Mutating a minibinder against a Myxococcota twin-arginine translocation pathway signal protein

The chemical problem at this site was how to grip a surface made almost entirely of loops. These presented tyrosine rings, prolines and exposed backbone, interspersed with asparagine and lysine, so a binder had to cover nonpolar patches while satisfying the polar groups beside them. The target was a twin-arginine translocation pathway signal protein from Myxococcota, possibly a single domain of it, and the binder had 63 residues.

Target sequence: MGGFGGSPSTGGAGGGGDPFATCHQRGPTEGCYITEDNILGPYYKPGAPFDGNIADDLPGDLMLIQGVVYGCDCETPLAGAIVDVWQADSEGAYDNAGFTLRGKIETDENGRYSFVTIKPGWYLNGATYRPAHIHYKVSHADGLALTTQLYFEGDPYIDGDPYVKESLIIPLANGNVGRQAGLVGTFDIVLG

Starting binder: QAIERFEALDPADPNFEQNVVQLGEQLYGPDWGSSVDEEVERIQELIQELLQKAQEEQRERRQ

A model of the two together, with the target as the first chain:
């Protein structure tokens, strides 16, 4: 069971009163915690279209990422959160002129988001490569926001990477992405 | 000029991405990639070109 920020649990849930008066700490800690941040990197572009399928017809391993965005109480799903993602293509290159492999997903009434993409390729960082990763910028109208990166178990470059945090690594399982075979992962987010 | 400062960064440095991010924050503030500025886009292209060139040189040395 890999650590991910904001494990949904009832352990820290408050009762009545102001649900935002007592936020969990940013992780990693025991139990539920606010998702760890990560560097923005040099390739973010604002203005990506709302699009739950950024794979298009691109080469690479098809991948479905899904999850729930929670508030800092680790219990309240946040509808209307914006999950803004960007990544390299299967060859490790970003589209800096356009919005290929960039997209925004708005969470539904239960705080759920999902998007279809391809597994990102590796690109050089010094003497070794960065592991495959997807950049996230997550925001909500109540002012909560997160900048982070998502990583995947088994990537050969995880151990050498200065940016990877264990809580940001998820497993991928073989599954169906629409009508095609692909990889499926779950990444829940706790904003704080 | 900003371009020249980014060009001087060493893509073989293990901290290259961090150095790029730090320089960008120094020049443009936090979330500097969030600008729709053409200068930022050119910097992004330059950085990626420097990395790609370093990768190609690394492959050639191994052959």
């Amino acid at each position: 069971m890999g650590g991910f920020g904001g494990s949904p649990s009832t352990g820290g849930a408050g009762g009545g009163g102001d649900p935002f008066a007592t936020c969990h700490q940013r992780g990693p800690t025991e139990g539920c915690y606010i998702t760890e941040d990560n560097i923005l990197g040099p390739y973010y572009k604002p203005g990506a279209p709302f699009d739950g399928n950024i794979a298009d017809d691109l080469p690479g391993d098809l991948m479905l990422i899904q999850g729930v965005v929670y508030g800092c109480d680790c219990e309240t799903p946040l509808a209307g959160a914006i999950v803004d993602v960007w990544q390299a293509d299967s060859e490790g290159a970003y589209d800096n002129a356009g919005f290929t492999l960039r997209g925004k997903i708005e969470t539904d009434e239960n705080g759920r988001y999902s998007f279809v993409t391809i597994k990102p390729g590796w690109y050089l960082n010094g003497a070794t490569y960065r592991p495959a990763h997807i950049h996230y910028k997550v925001s909500h109208a109540d002012g909560l926001a997160l900048t982070t990166q998502l990583y995947f178990e088994g990537d050969p470059y995880i151990d050498g990477d200065p940016y990877v945090k264990e809580s940001l690594i998820i497993p991928l399982a073989n599954g169906n992405v629409g009508r095609q075979a692909g990889l499926v992962g779950t990444f829940d987010i706790v904003l704080g | 000029q900003a371009i020249e400062r980014f060009e001087a960064l060493d893509p073989a440095d293990p901290n290259f991405e961090q150095n790029v991010v730090q320089l960008g924050e120094q020049l443009y503030g936090p979330d500097w990639g969030s600008s729709v500025d053409e200068e930022v886009e050119r910097i992004q292209e330059l950085i990626q070109e420097l990395l790609q060139k370093a990768q190609e040189e690394q492959r050639e040395r191994r052959q």

All structures and effects described here came from computation, and none was measured experimentally. Each step made one mutation in the binder and was compared with the running best.

Step 1. F16->R replaced a helix 2 phenylalanine that only grazed target N125. Following this mutation, predicted binding was sharply reduced, and the variant could not be placed reliably on the target. So slight a contact hardly explained the loss; the ring may have supported the binder's own fold.

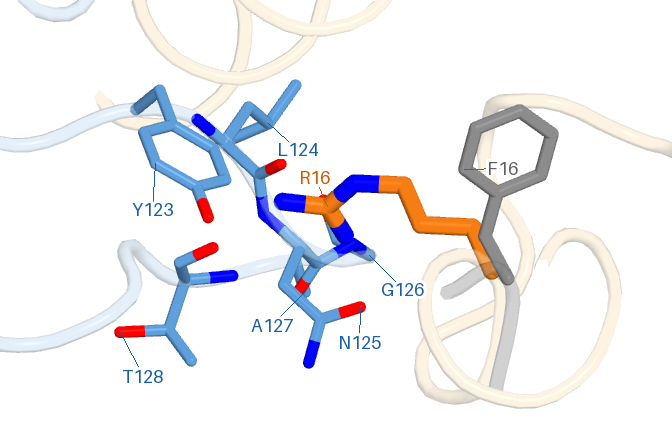
F16->R laid onto the earlier design's pose near target L124, N125 and G126, with the old side chain gray, the new one orange and target residues blue. Only one of the repeated predictions is pictured each time, with dashes for its possible hydrogen bonds; the text goes by what most predictions agree on, which may be fewer bonds.

Step 2. Q48->F altered a helix 3 glutamine that lay against target Y43, A93 and Y94 and hydrogen-bonded to the Y94 backbone. The computed call was a loss, with no dependable binding geometry. A phenyl ring cannot replace that hydrogen bond and was perhaps too bulky as well.

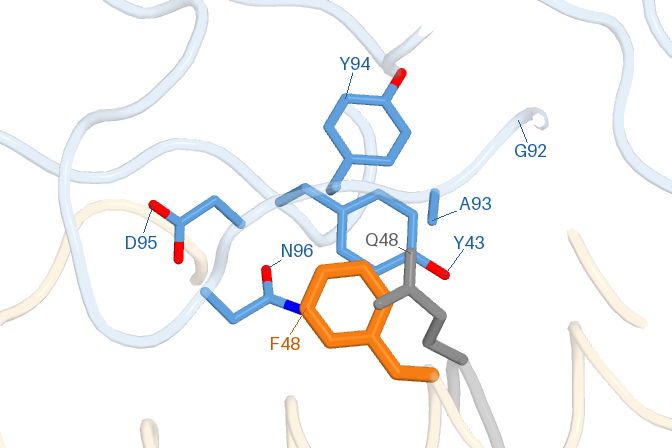
Q48->F laid onto the earlier design's pose beside target Y43, A93 and Y94.

Step 3. V21->L enlarged a helix 2 residue resting on target G41. The mutation left predicted binding essentially where it was and was not kept. Leucine touched target I39 and Y163 in a different binding pose, suggesting that the extra bulk was accommodated by repositioning the binder.

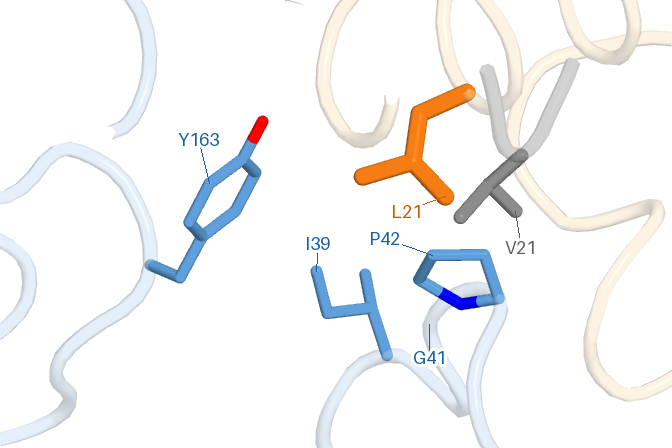
V21->L with target I39, G41, P42 and Y163.

Step 4. D31->E lengthened a loop aspartate that contacted target L40 and formed a salt bridge with target K137. For modelled binding, this was neutral, and aspartate stayed. Glutamate preserved both interactions, so the charge probably mattered more than the reach. Elsewhere, binder Q58 gained contact with target L124, while binder E45 stopped packing against target N96.

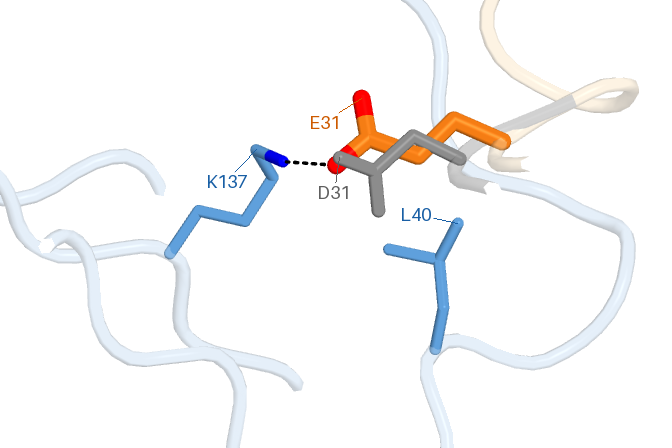
D31->E beside target L40 and K137.

Step 5. E17->K reversed the charge of a helix 2 glutamate that touched target P42 and Y163, hydrogen-bonded to Y123 and paired with R130. Modelled with the target, the variant appeared to be a much weaker binder. No trustworthy pose emerged, plausibly because lysine brought a positive charge close to that arginine.

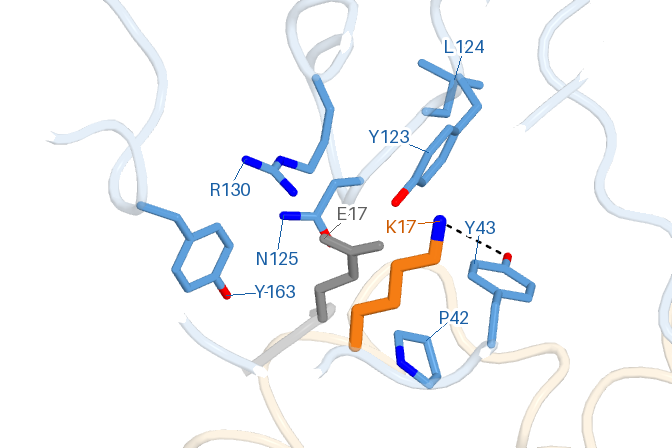
E17->K among target P42, Y123, R130 and Y163.

Step 6. E17->M made the same glutamate nonpolar, removing the group that bonded to target Y123 and R130. Following this mutation, predicted binding was enhanced, and the variant became the running best. Methionine nestled against target P42, Y123 and Y163. The salt bridge was evidently dispensable: a flexible, uncharged chain probably suited these rings while avoiding the cost of stripping water from a charge.

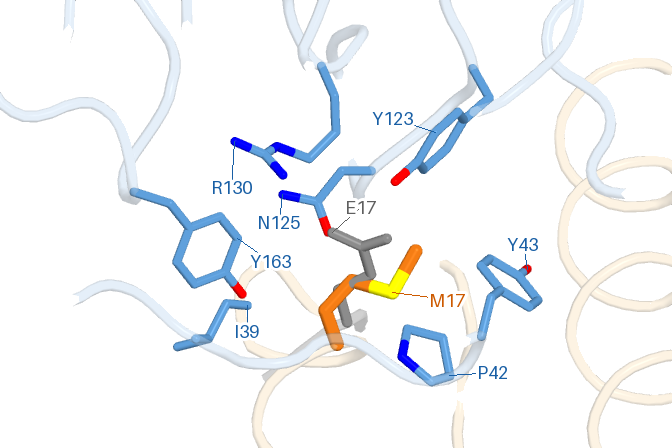
E17->M among target P42, Y123, R130 and Y163.

Step 7. Q18->L changed the next helix 2 residue, which now made only marginal contact with target Y163. The computed call was a gain, and leucine was carried forward with M17. The L18 backbone hydrogen-bonded to Y163, and binder P11 gained a backbone-to-backbone hydrogen bond with target G126. Neither bond involved the new side chain, so leucine may have acted indirectly, by steadying the helix.

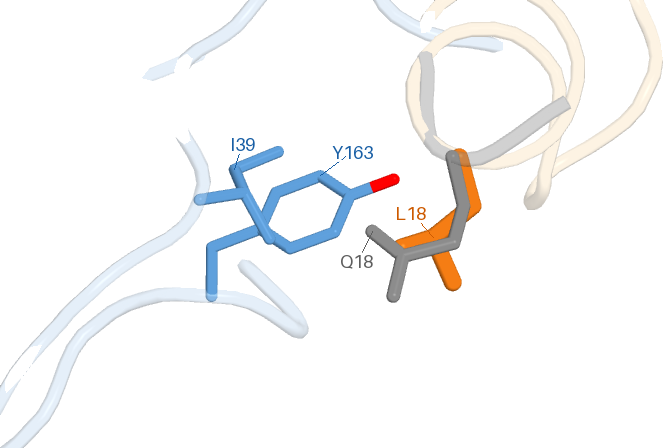
Q18->L near target I39 and Y163.

Step 8. S34->D put a charge on a loop serine that scarcely reached target P46. This pushed predicted binding steeply downward. Aspartate lay against target Y44, but binder D31 lost both its own contact with Y44 and its salt bridge to target K137. A second carboxylate so near D31 may have rearranged the loop.

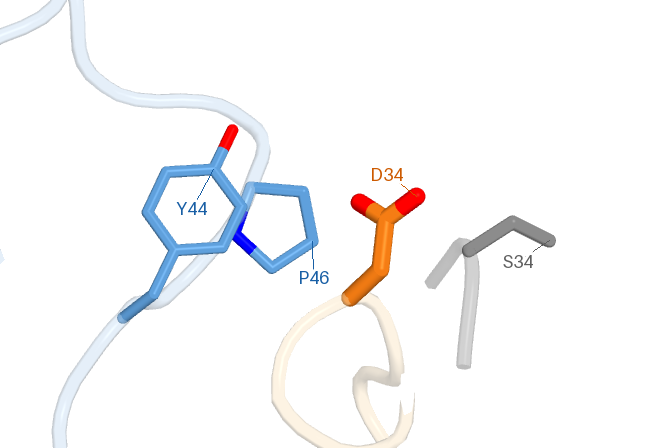
S34->D beside target Y44 and P46.

Step 9. V21->D introduced a carboxylate where valine sat on target G41. For modelled binding, this was severely detrimental, and no convincing complex was obtained. Glycine offers no side chain to pair with a charge, so aspartate probably paid for burial without compensation.

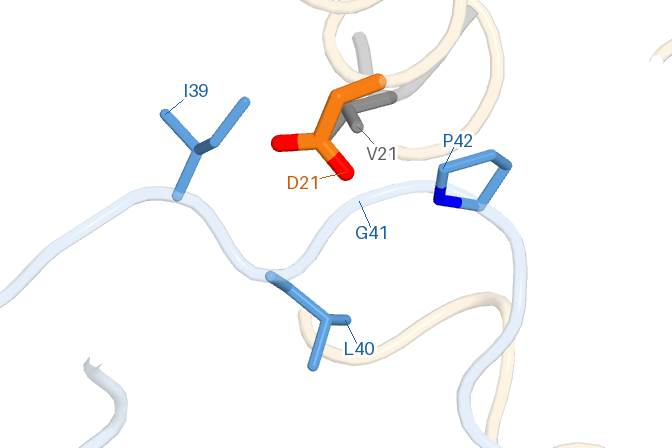
V21->D with target I39, L40, G41 and P42.

Step 10. L51->V shortened a helix 3 leucine that only brushed target Y43 and L124. In the model, the variant appeared to be a stronger binder, and it became the running best. Valine packed against target Y123 and L124, and binder M17 gained contact with target N125. The smaller side chain may have let the helix settle closer.

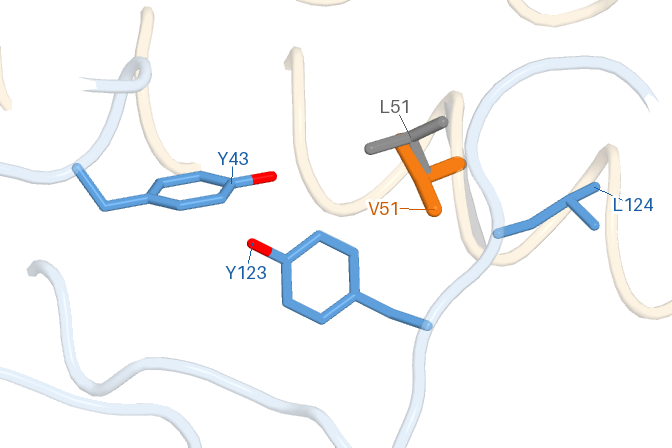
L51->V with target Y43, Y123 and L124.

Step 11. V21->D was tried again in the design carrying V51, where V21 covered both G41 and P42 of the target. Following the mutation, predicted binding was reduced, though less drastically than in step 9. Aspartate merely skimmed target I39, L40 and G41, again suggesting that this patch preferred a nonpolar partner.

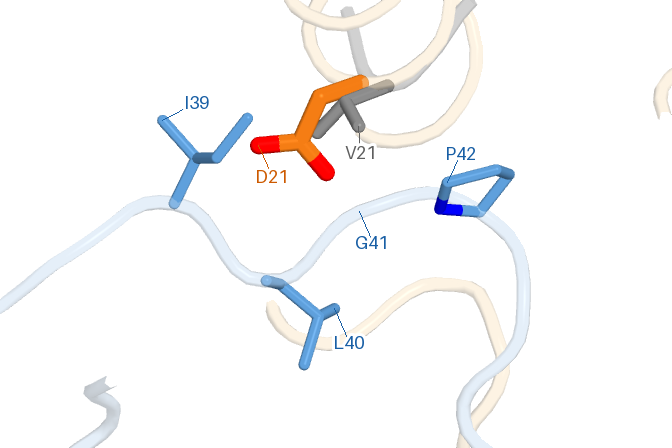
V21->D in the design carrying V51, with target I39, L40, G41 and P42.

Step 12. F16->I substituted a branched aliphatic side chain for the ring that lightly touched target N125. The computed call was a large loss. Isoleucine packed against N125 and binder E41 reached target A97, but the backbone bond between binder P11 and target G126 disappeared. Since arginine had also fared badly, the ring's shape, and not hydrophobicity alone, probably helped to organize this part of the binder.

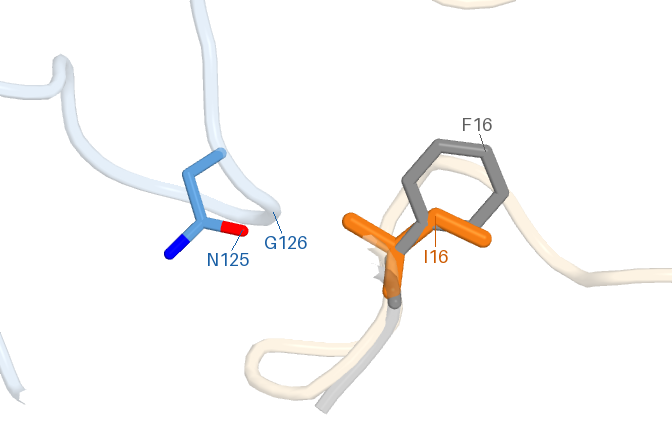
F16->I next to target N125 and G126.

Step 13. I47->V trimmed a helix 3 isoleucine lying on target P42 and Y43. Predicted binding hardly moved, and isoleucine was retained. Valine kept both contacts, so the extra carbon apparently contributed little.

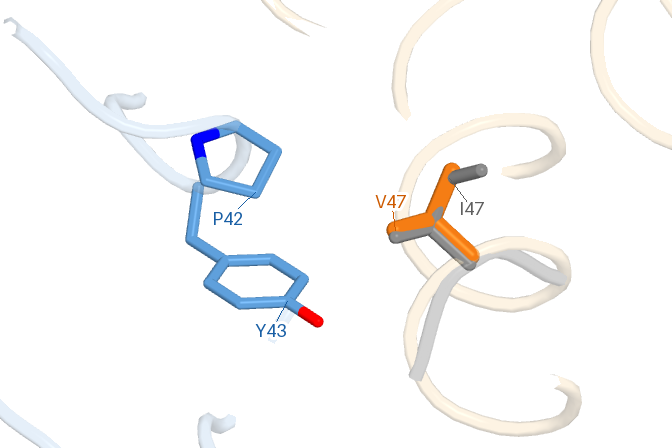
I47->V against target P42 and Y43.

Step 14. V36->P restricted the backbone at a loop position in faint contact with target K45, P46 and F99. For modelled binding, the mutation was neutral, and it was not adopted. Proline rested on P46, but this seemingly peripheral contact brought no clear benefit.

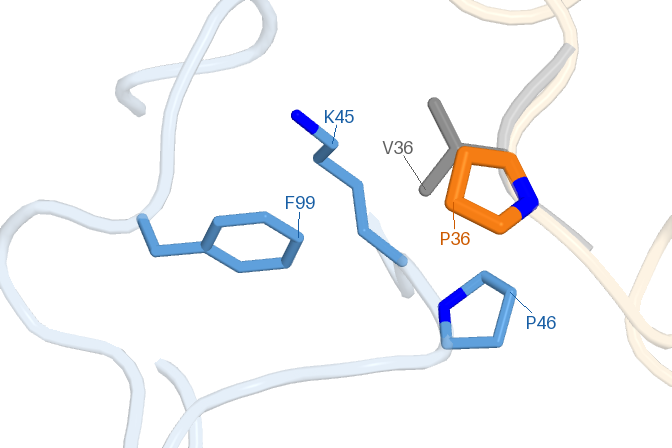
V36->P near target K45, P46 and F99.

Step 15. W32->Y replaced a loop tryptophan that packed against target P42. The variant, modelled in the complex, appeared to be a far weaker binder. Tyrosine only just reached target G41 and P42, while binder D31 lost contact with target Y44 and binder E45 lost its hydrogen bond to target N96. The broader indole probably both covered the proline and braced the loop.

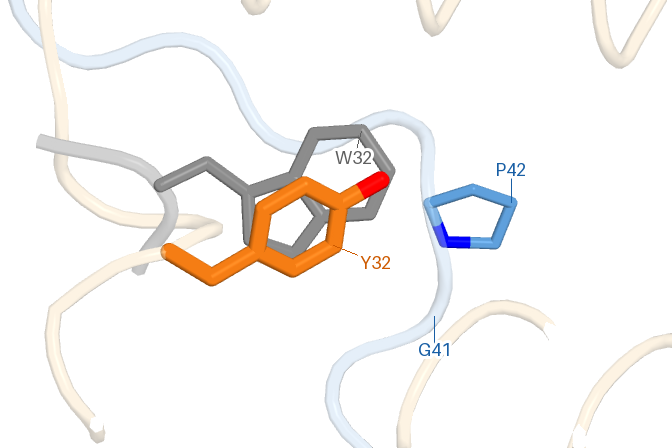
W32->Y beside target G41 and P42.

The best design overall came from step 10 and combined E17->M, Q18->L and L51->V. It was predicted to bind far better than the starting design, with a confidently modelled interface.

Final binder: QAIERFEALDPADPNFMLNVVQLGEQLYGPDWGSSVDEEVERIQELIQELVQKAQEEQRERRQ

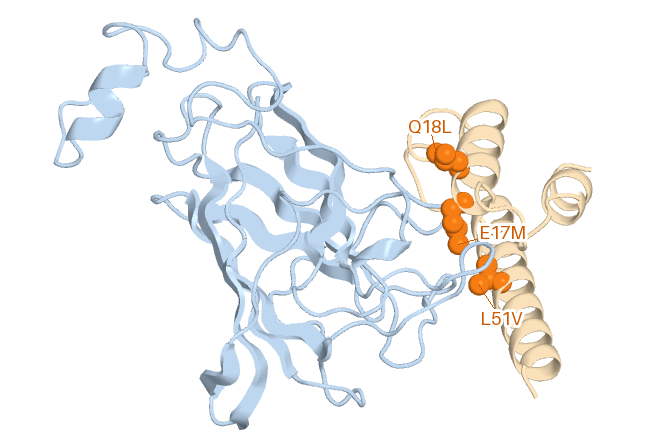
The whole final complex, with the target pale blue, the binder pale orange and the side chains that differ from the start as orange spheres.

The predictions favored nonpolar coverage of target P42 and its neighboring tyrosines. On the binder, this meant methionine at 17, leucine at 18, valine or leucine at 21, tryptophan at 32, isoleucine or valine at 47, and a compact valine at 51 against target Y123 and L124. Phenylalanine was preferred at 16 despite little direct contact.

Polar groups were favored where they had defined partners: an acid at binder position 31 for target K137, and glutamine at 48 for the target Y94 backbone. Binder Q44 and Q55 also hydrogen-bonded to the target backbone, although neither was varied. The changes that the predictions advised against were positive charge at 16 or 17, aspartate at 21 or 34, an aromatic ring at 48, and smaller replacements for F16 or W32.